Student: How does a binder grip a mostly helical surface where greasy side chains lie among charged and polar ones?

Tutor: It has to cover the nonpolar parts while offering partners to any polar groups it shields from water. That is the problem posed by this target, a bacterial protein containing a glutamate synthase alpha subunit C-terminal domain. All structures and binding effects here are predicted by computation, with no experimental measurements behind them.

Student: The target sequence is MGVAILQPVNITFDGSVGYYCAGMIDGPTIRIKGSAGWGLAESMMNGTVIVEGCVGNGAAASIRGGTVVIHDDAAARLGVSMKGGLILVAGNCGYMAGFMAQKGIIIVCGDTGEAFADSMYESVCFVGGEIAELGNDAIIEEPTEEDLRFLTLTFSNYLPQKSEYLSNDVRQYKKIVSGRKLWNFNKKEREIWREAL

The starting nanobody is QVQLQESGGGLVQAGGSLRLSCKASGIISSSVATTWYRQAPGKERELVALISTVGMILTVDSVKGRFTISRDNVQNTVYLEMNNLKPEDTAVYYCNAVRVKTLEEYWGQGTQVTVSS

How do we compare designs?

Tutor: Each is judged against the parent sequence, the best so far. Numbering runs sequentially along each chain, without an antibody scheme. Mutations are always in the binder, whose three binding loops are CDR1, CDR2 and CDR3.

Student: What does M56E in CDR2 do?

Tutor: Computed binding stays about level, so the parent sequence is unchanged. M56 lies against the target's T152, F155 and L166, whereas glutamate only grazes T152. A charged group seems a poor match for that largely nonpolar patch, yet the lost packing carries no evident cost.

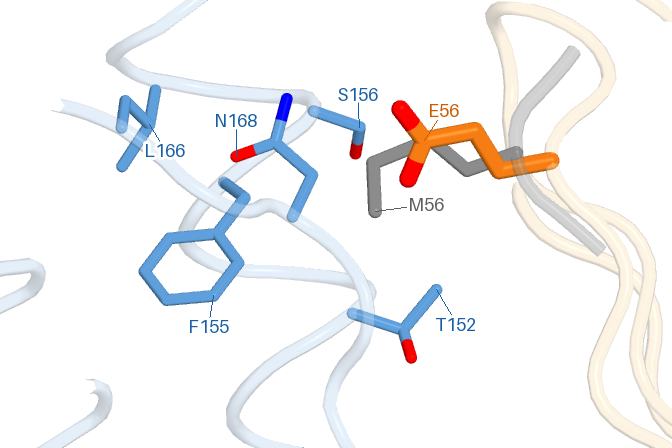
M56E near the target's T152, F155 and L166, with the old side chain gray, the new one orange and target residues blue. These views use one predicted model apiece and draw its polar contacts as dashes; the text goes by what most predictions agree on, which may be fewer bonds.

Student: And K101D with L103Y, both in CDR3?

Tutor: The pair is predicted to strengthen binding and enters the parent sequence. Lysine and aspartate at 101 both just brush the target's N157. L103 has no lasting contact, but tyrosine reaches the target's L153 and L197 and hydrogen-bonds to T154. The binder's V100 also gains a backbone hydrogen bond to N157. A ring with a polar tip plausibly suits this mixed surface, though neither mutation is tested alone.

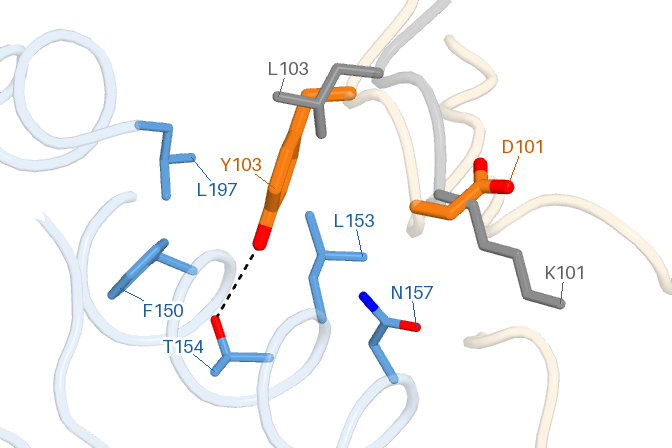
L103Y and K101D with the target's F150, L153, T154, N157 and L197.

Student: What about L58F in CDR2?

Tutor: It is expected to hurt badly, and leucine stays. L58 rests against the target's L148 and R149, whose stalk offers nonpolar surface. With phenylalanine, no reliable binding pose emerges, so I can't say which contacts fail.

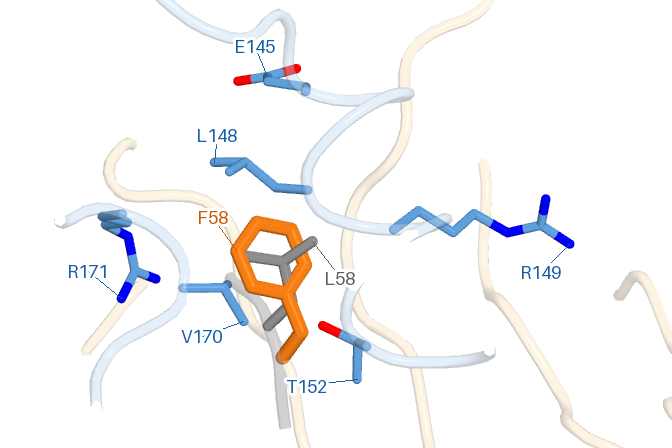
L58F beside the target's L148, R149 and T152.

Student: How does L58T fare?

Tutor: Computed binding drops sharply, and the mutation is discarded. Threonine is shorter and more polar, so it may cover L148 and R149 less well than leucine. That is only an inference, since this design's placement on the target is also uncertain.

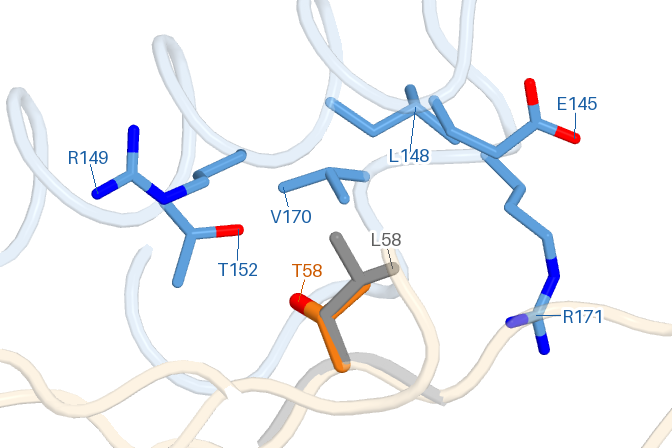
L58T laid onto the earlier design's pose, near the target's L148 and R149.

Student: Suppose L58I is combined with D101Y?

Tutor: Together they are predicted to weaken binding, so neither is kept. Isoleucine retains the target's L148 but trades R149 for T152. Tyrosine at 101 settles against the target's N157 and Y158, where aspartate hardly reaches N157. Meanwhile the binder's D61 loses its salt bridge to the target's R171. Isoleucine's earlier branching could disturb the fit, but either mutation may be responsible.

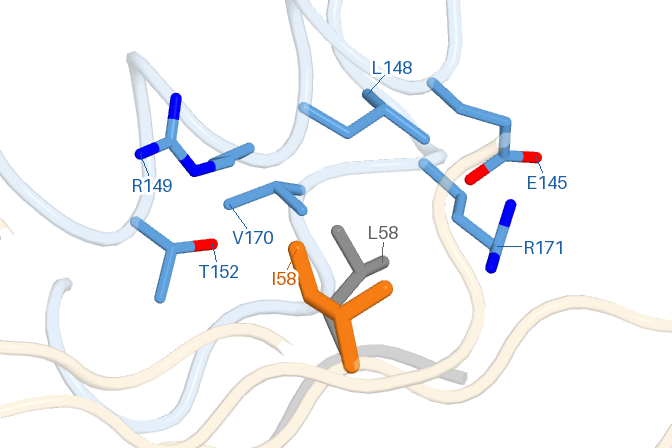
L58I among the target's L148, R149, T152 and R171.

Student: What happens with T59V in CDR2?

Tutor: There is no appreciable predicted change, and threonine remains. Both residues hydrogen-bond to the target's R171 through their backbone, which probably explains why the side-chain hydroxyl is dispensable.

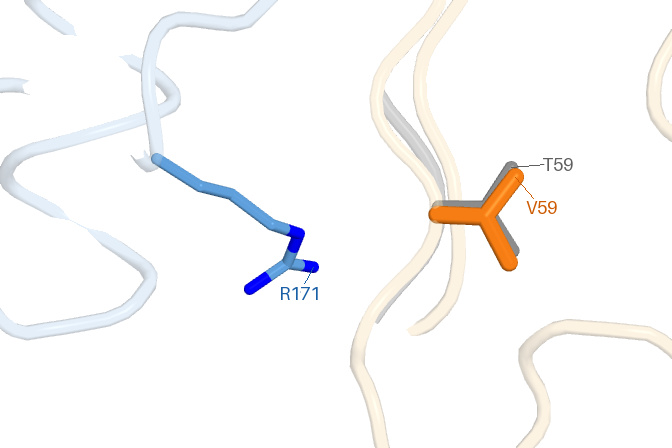
T59V next to the target's R171.

Student: And T53N, in the same loop?

Tutor: Computed binding goes up, and N53 joins the parent sequence. Threonine and asparagine each make only glancing contact with the target's S156, so the contacts don't explain the gain. Asparagine might suit the loop's shape, but that is speculation.

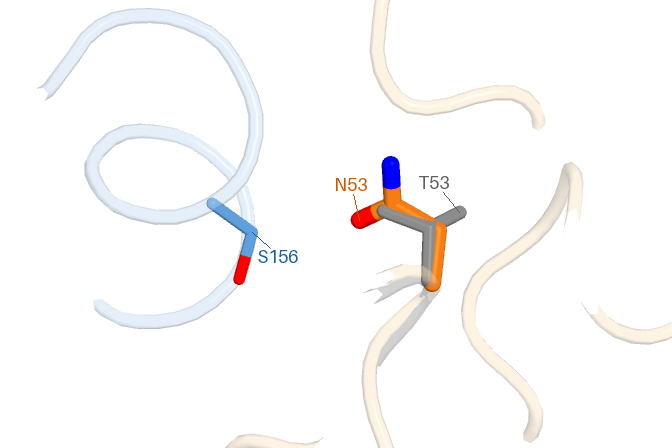
T53N near the target's S156.

Student: What does S29L do in CDR1?

Tutor: Predicted binding is essentially unchanged, so serine stays. Neither residue makes steady contact with the target, and the added hydrophobic surface apparently has nothing there to cover.

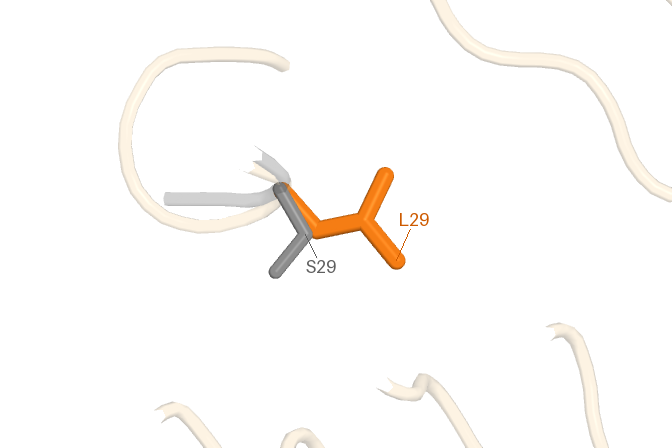
S29L, with no target residue close enough to be drawn.

Student: How about L50F in CDR2?

Tutor: This mutation is expected to hurt and is left out. Leucine sits against the target's R149 and T152, and phenylalanine adds L153. However, the binder's Y37 loses its hydrogen bond to R149, and its M56 loses contact with the target's F155. The ring may win its extra contact by unsettling its neighbors.

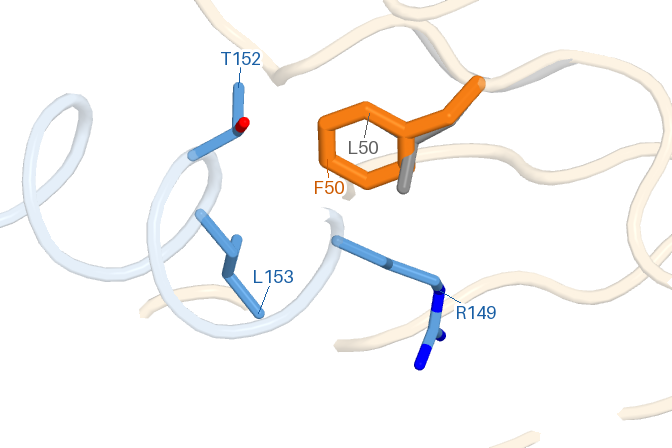
L50F with the target's R149, T152 and L153, the old binder laid onto the new pose.

Student: What is the prediction for L58D?

Tutor: Binding is predicted to weaken greatly, so leucine is retained. Aspartate might look like a partner for the target's R149, but it would also put a charge beside L148, where leucine supplies nonpolar cover. No trustworthy pose is available to check that explanation.

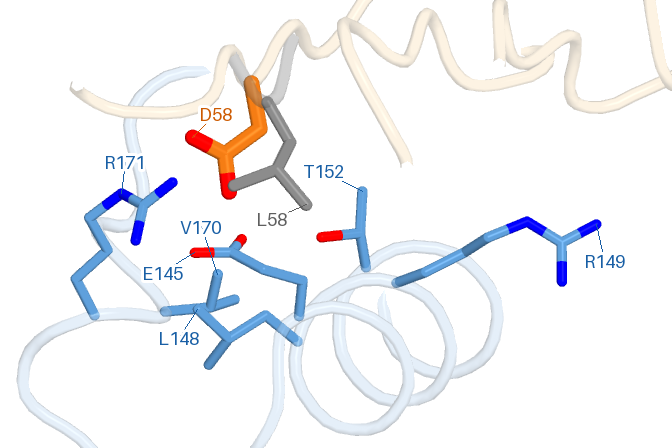
L58D laid onto the earlier design's pose, near the target's L148, R149 and R171.

Student: And E105D in CDR3?

Tutor: Computed binding hardly moves, and the parent sequence keeps glutamate. E105 forms a salt bridge with the target's R149, while aspartate, one carbon shorter, has no persistent target contact. Perhaps the bridge adds little because R149 has other partners on the binder.

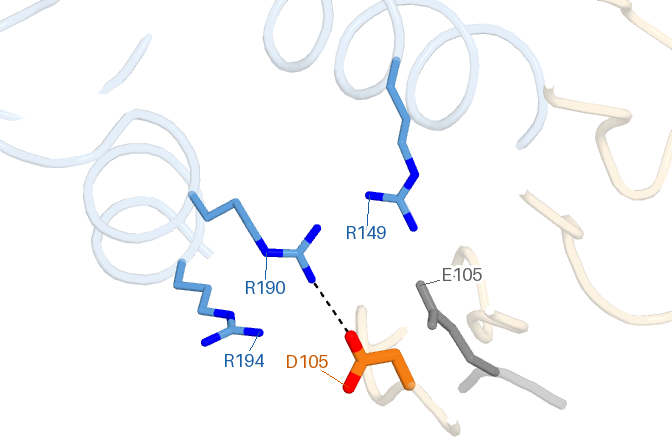
E105D with the target's R149, R190 and R194.

Student: Where does L58W leave us?

Tutor: Computed binding goes down, and the design is set aside. Tryptophan keeps the target's L148, reaches E145 and R171, and hydrogen-bonds to T152. But leucine's contact with R149 disappears, as does that between the binder's V60 and E145. Tryptophan fares less badly than the smaller phenylalanine, so size alone can't explain this position. Leucine's particular fit against L148 and R149 seems to matter.

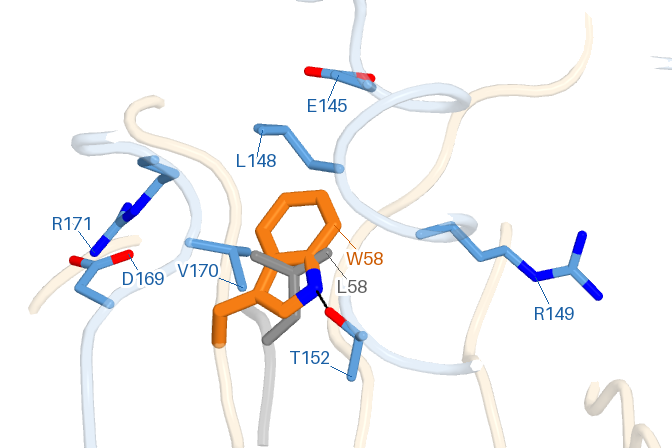
L58W among the target's E145, L148, R149, T152 and R171.

Student: What about R99Y in CDR3?

Tutor: It is expected to help, and Y99 is carried into the parent sequence. Neither arginine nor tyrosine touches the target consistently, so direct contacts offer no explanation. Removing a positive charge, or altering the loop's shape, could act indirectly.

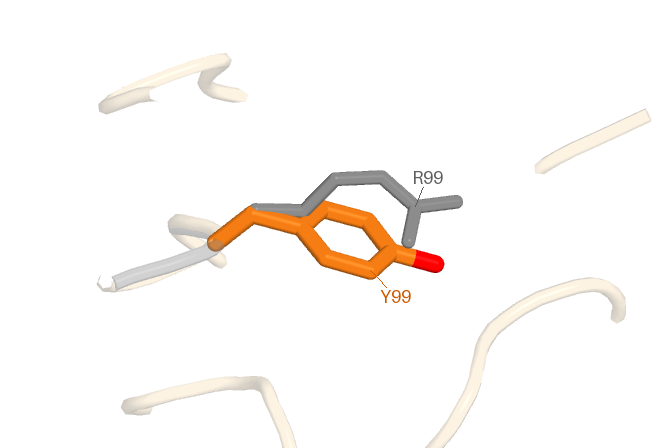
R99Y with the old binder laid onto the new pose and no target residue close enough to be drawn.

Student: How do L50V and E105S fare together?

Tutor: They are predicted to weaken binding substantially, and both are dropped. Valine keeps the target's R149 but loses T152. E105 bridges both R149 and R190 in the current parent sequence, and serine holds neither. The binder's Y37 also loses its hydrogen bonds to those arginines. New packing by the binder's A33 against L153 and T35 against R149 apparently can't compensate. The polar network seems disrupted, though the blame can't be divided between the mutations.

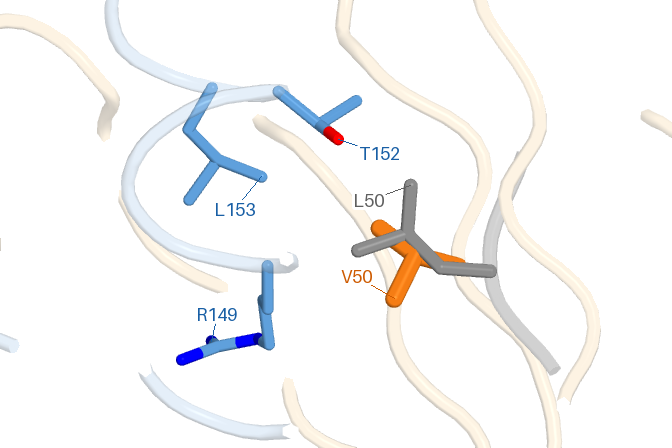
L50V beside the target's R149, T152 and L153.

Student: What does L50F do now that the parent sequence contains Y99?

Tutor: Computed binding falls steeply, so L50 stays. Phenylalanine again adds the target's L153 to R149 and T152, and the binder's V100 now reaches L153 too. But Y37 again loses its hydrogen bond to R149, while the binder's L47 leaves the target's E145 and the D61 bridge to R171 breaks. The recurring loss at Y37 suggests that the ring interferes with the arrangement around R149.

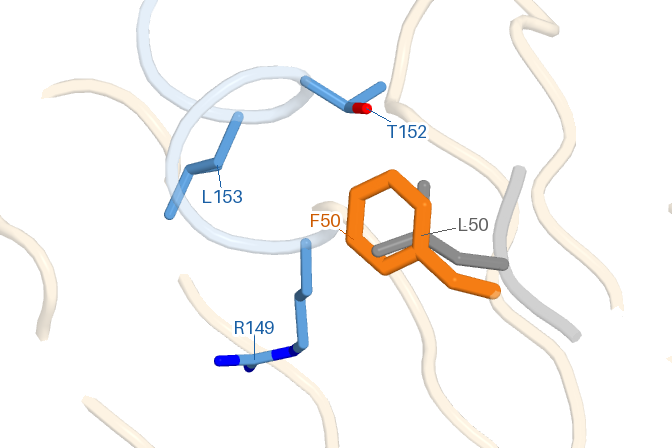
L50F with the target's R149, T152 and L153.

Student: And A33I in CDR1, paired with L50V?

Tutor: This design is expected to hurt binding considerably and isn't adopted. Isoleucine leans on the target's L153, which alanine only skims, while valine again gives up T152. The binder's T35 gains packing against R149, but Y37 loses its bond to R190, L58 leaves R149, and Y103 leaves the target's F150. Both designs with valine at 50 fare poorly, hinting that it is too short, although it is never tested alone.

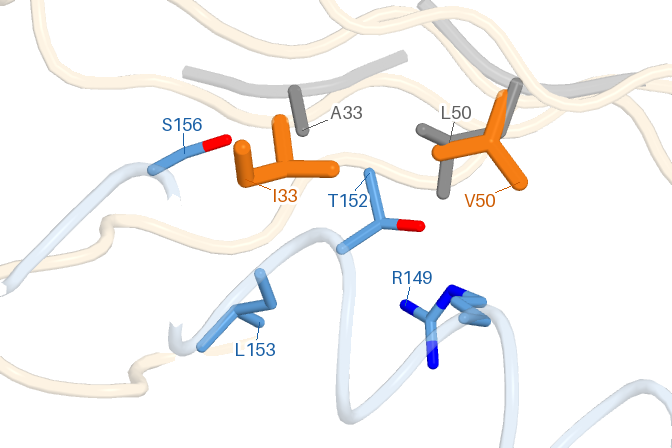
L50V and A33I near the target's R149, T152, L153 and S156.

Student: What about V54L in CDR2 with Y103F?

Tutor: Predicted binding goes down, so the parent sequence stands. Valine and leucine at 54 both lie against the target's S156. Phenylalanine at 103 keeps the target's F150 and L197 and adds L153, but lacks the hydroxyl for tyrosine's hydrogen bond to T154. Losing that bond is a plausible cause, though V54L may contribute.

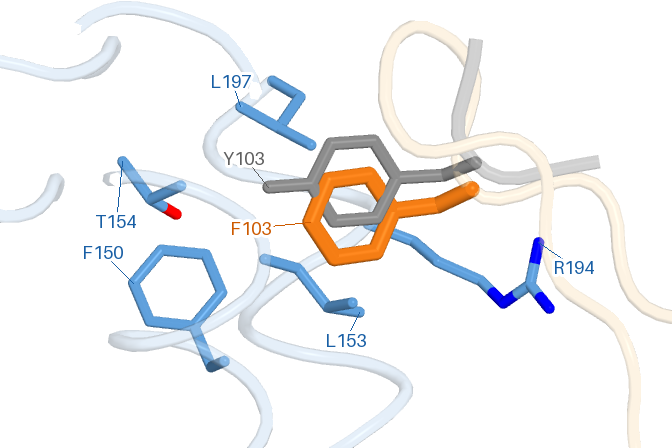
Y103F among the target's F150, L153, T154 and L197.

Student: Which design is best overall?

Tutor: The one carrying T53N, R99Y, K101D and L103Y. It is predicted to bind far more strongly than the starting nanobody, with moderate confidence in the modelled interface. Its sequence is QVQLQESGGGLVQAGGSLRLSCKASGIISSSVATTWYRQAPGKERELVALISNVGMILTVDSVKGRFTISRDNVQNTVYLEMNNLKPEDTAVYYCNAVYVDTYEEYWGQGTQVTVSS

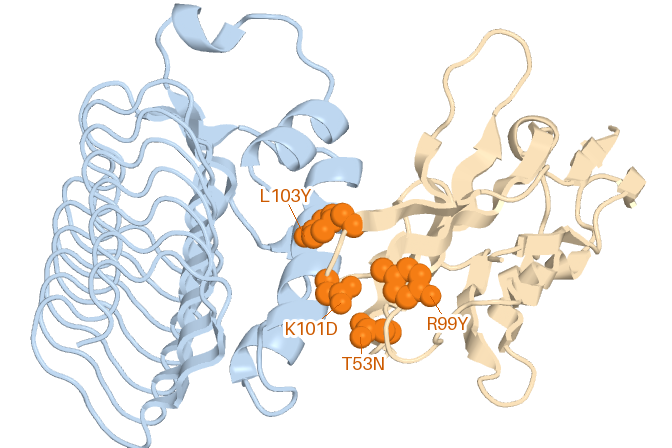
The whole final complex, with the target pale blue, the binder pale orange and side chains that differ from the start as orange spheres.

Student: So what does this target want from a binder?

Tutor: The predictions favor surrounding the target's R149 with both polar partners and close-fitting aliphatic side chains. The binder's T35, Y37 and N96 hydrogen-bond to it, while L47, L50 and L58 lie against it. Y37 also bonds to the target's E146 and R190. E105 bridges R149 and R190, though losing its R149 bridge is tolerated in an earlier parent sequence.

Leucine is preferred at 50, against R149 and T152, and at 58, against L148 and R149. At 103, the predictions favor tyrosine, whose ring meets the target's F150 and L197 and whose hydroxyl reaches T154, although that evidence comes from paired mutations, as does the case for D101. N53 and Y99 are favored for reasons the contacts don't reveal.

Farther out, the binder's S52 bonds to the target's S156, V100 to N157, and D61 and the backbone at 59 hold R171. Positions 29, 56 and 59 tolerate the substitutions tried.

The predictions argue against aromatic rings at 50 or 58, small polar or acidic residues at 58, and probably valine at 50. Above all, they discourage gaining a new contact at the expense of the existing fit around R149.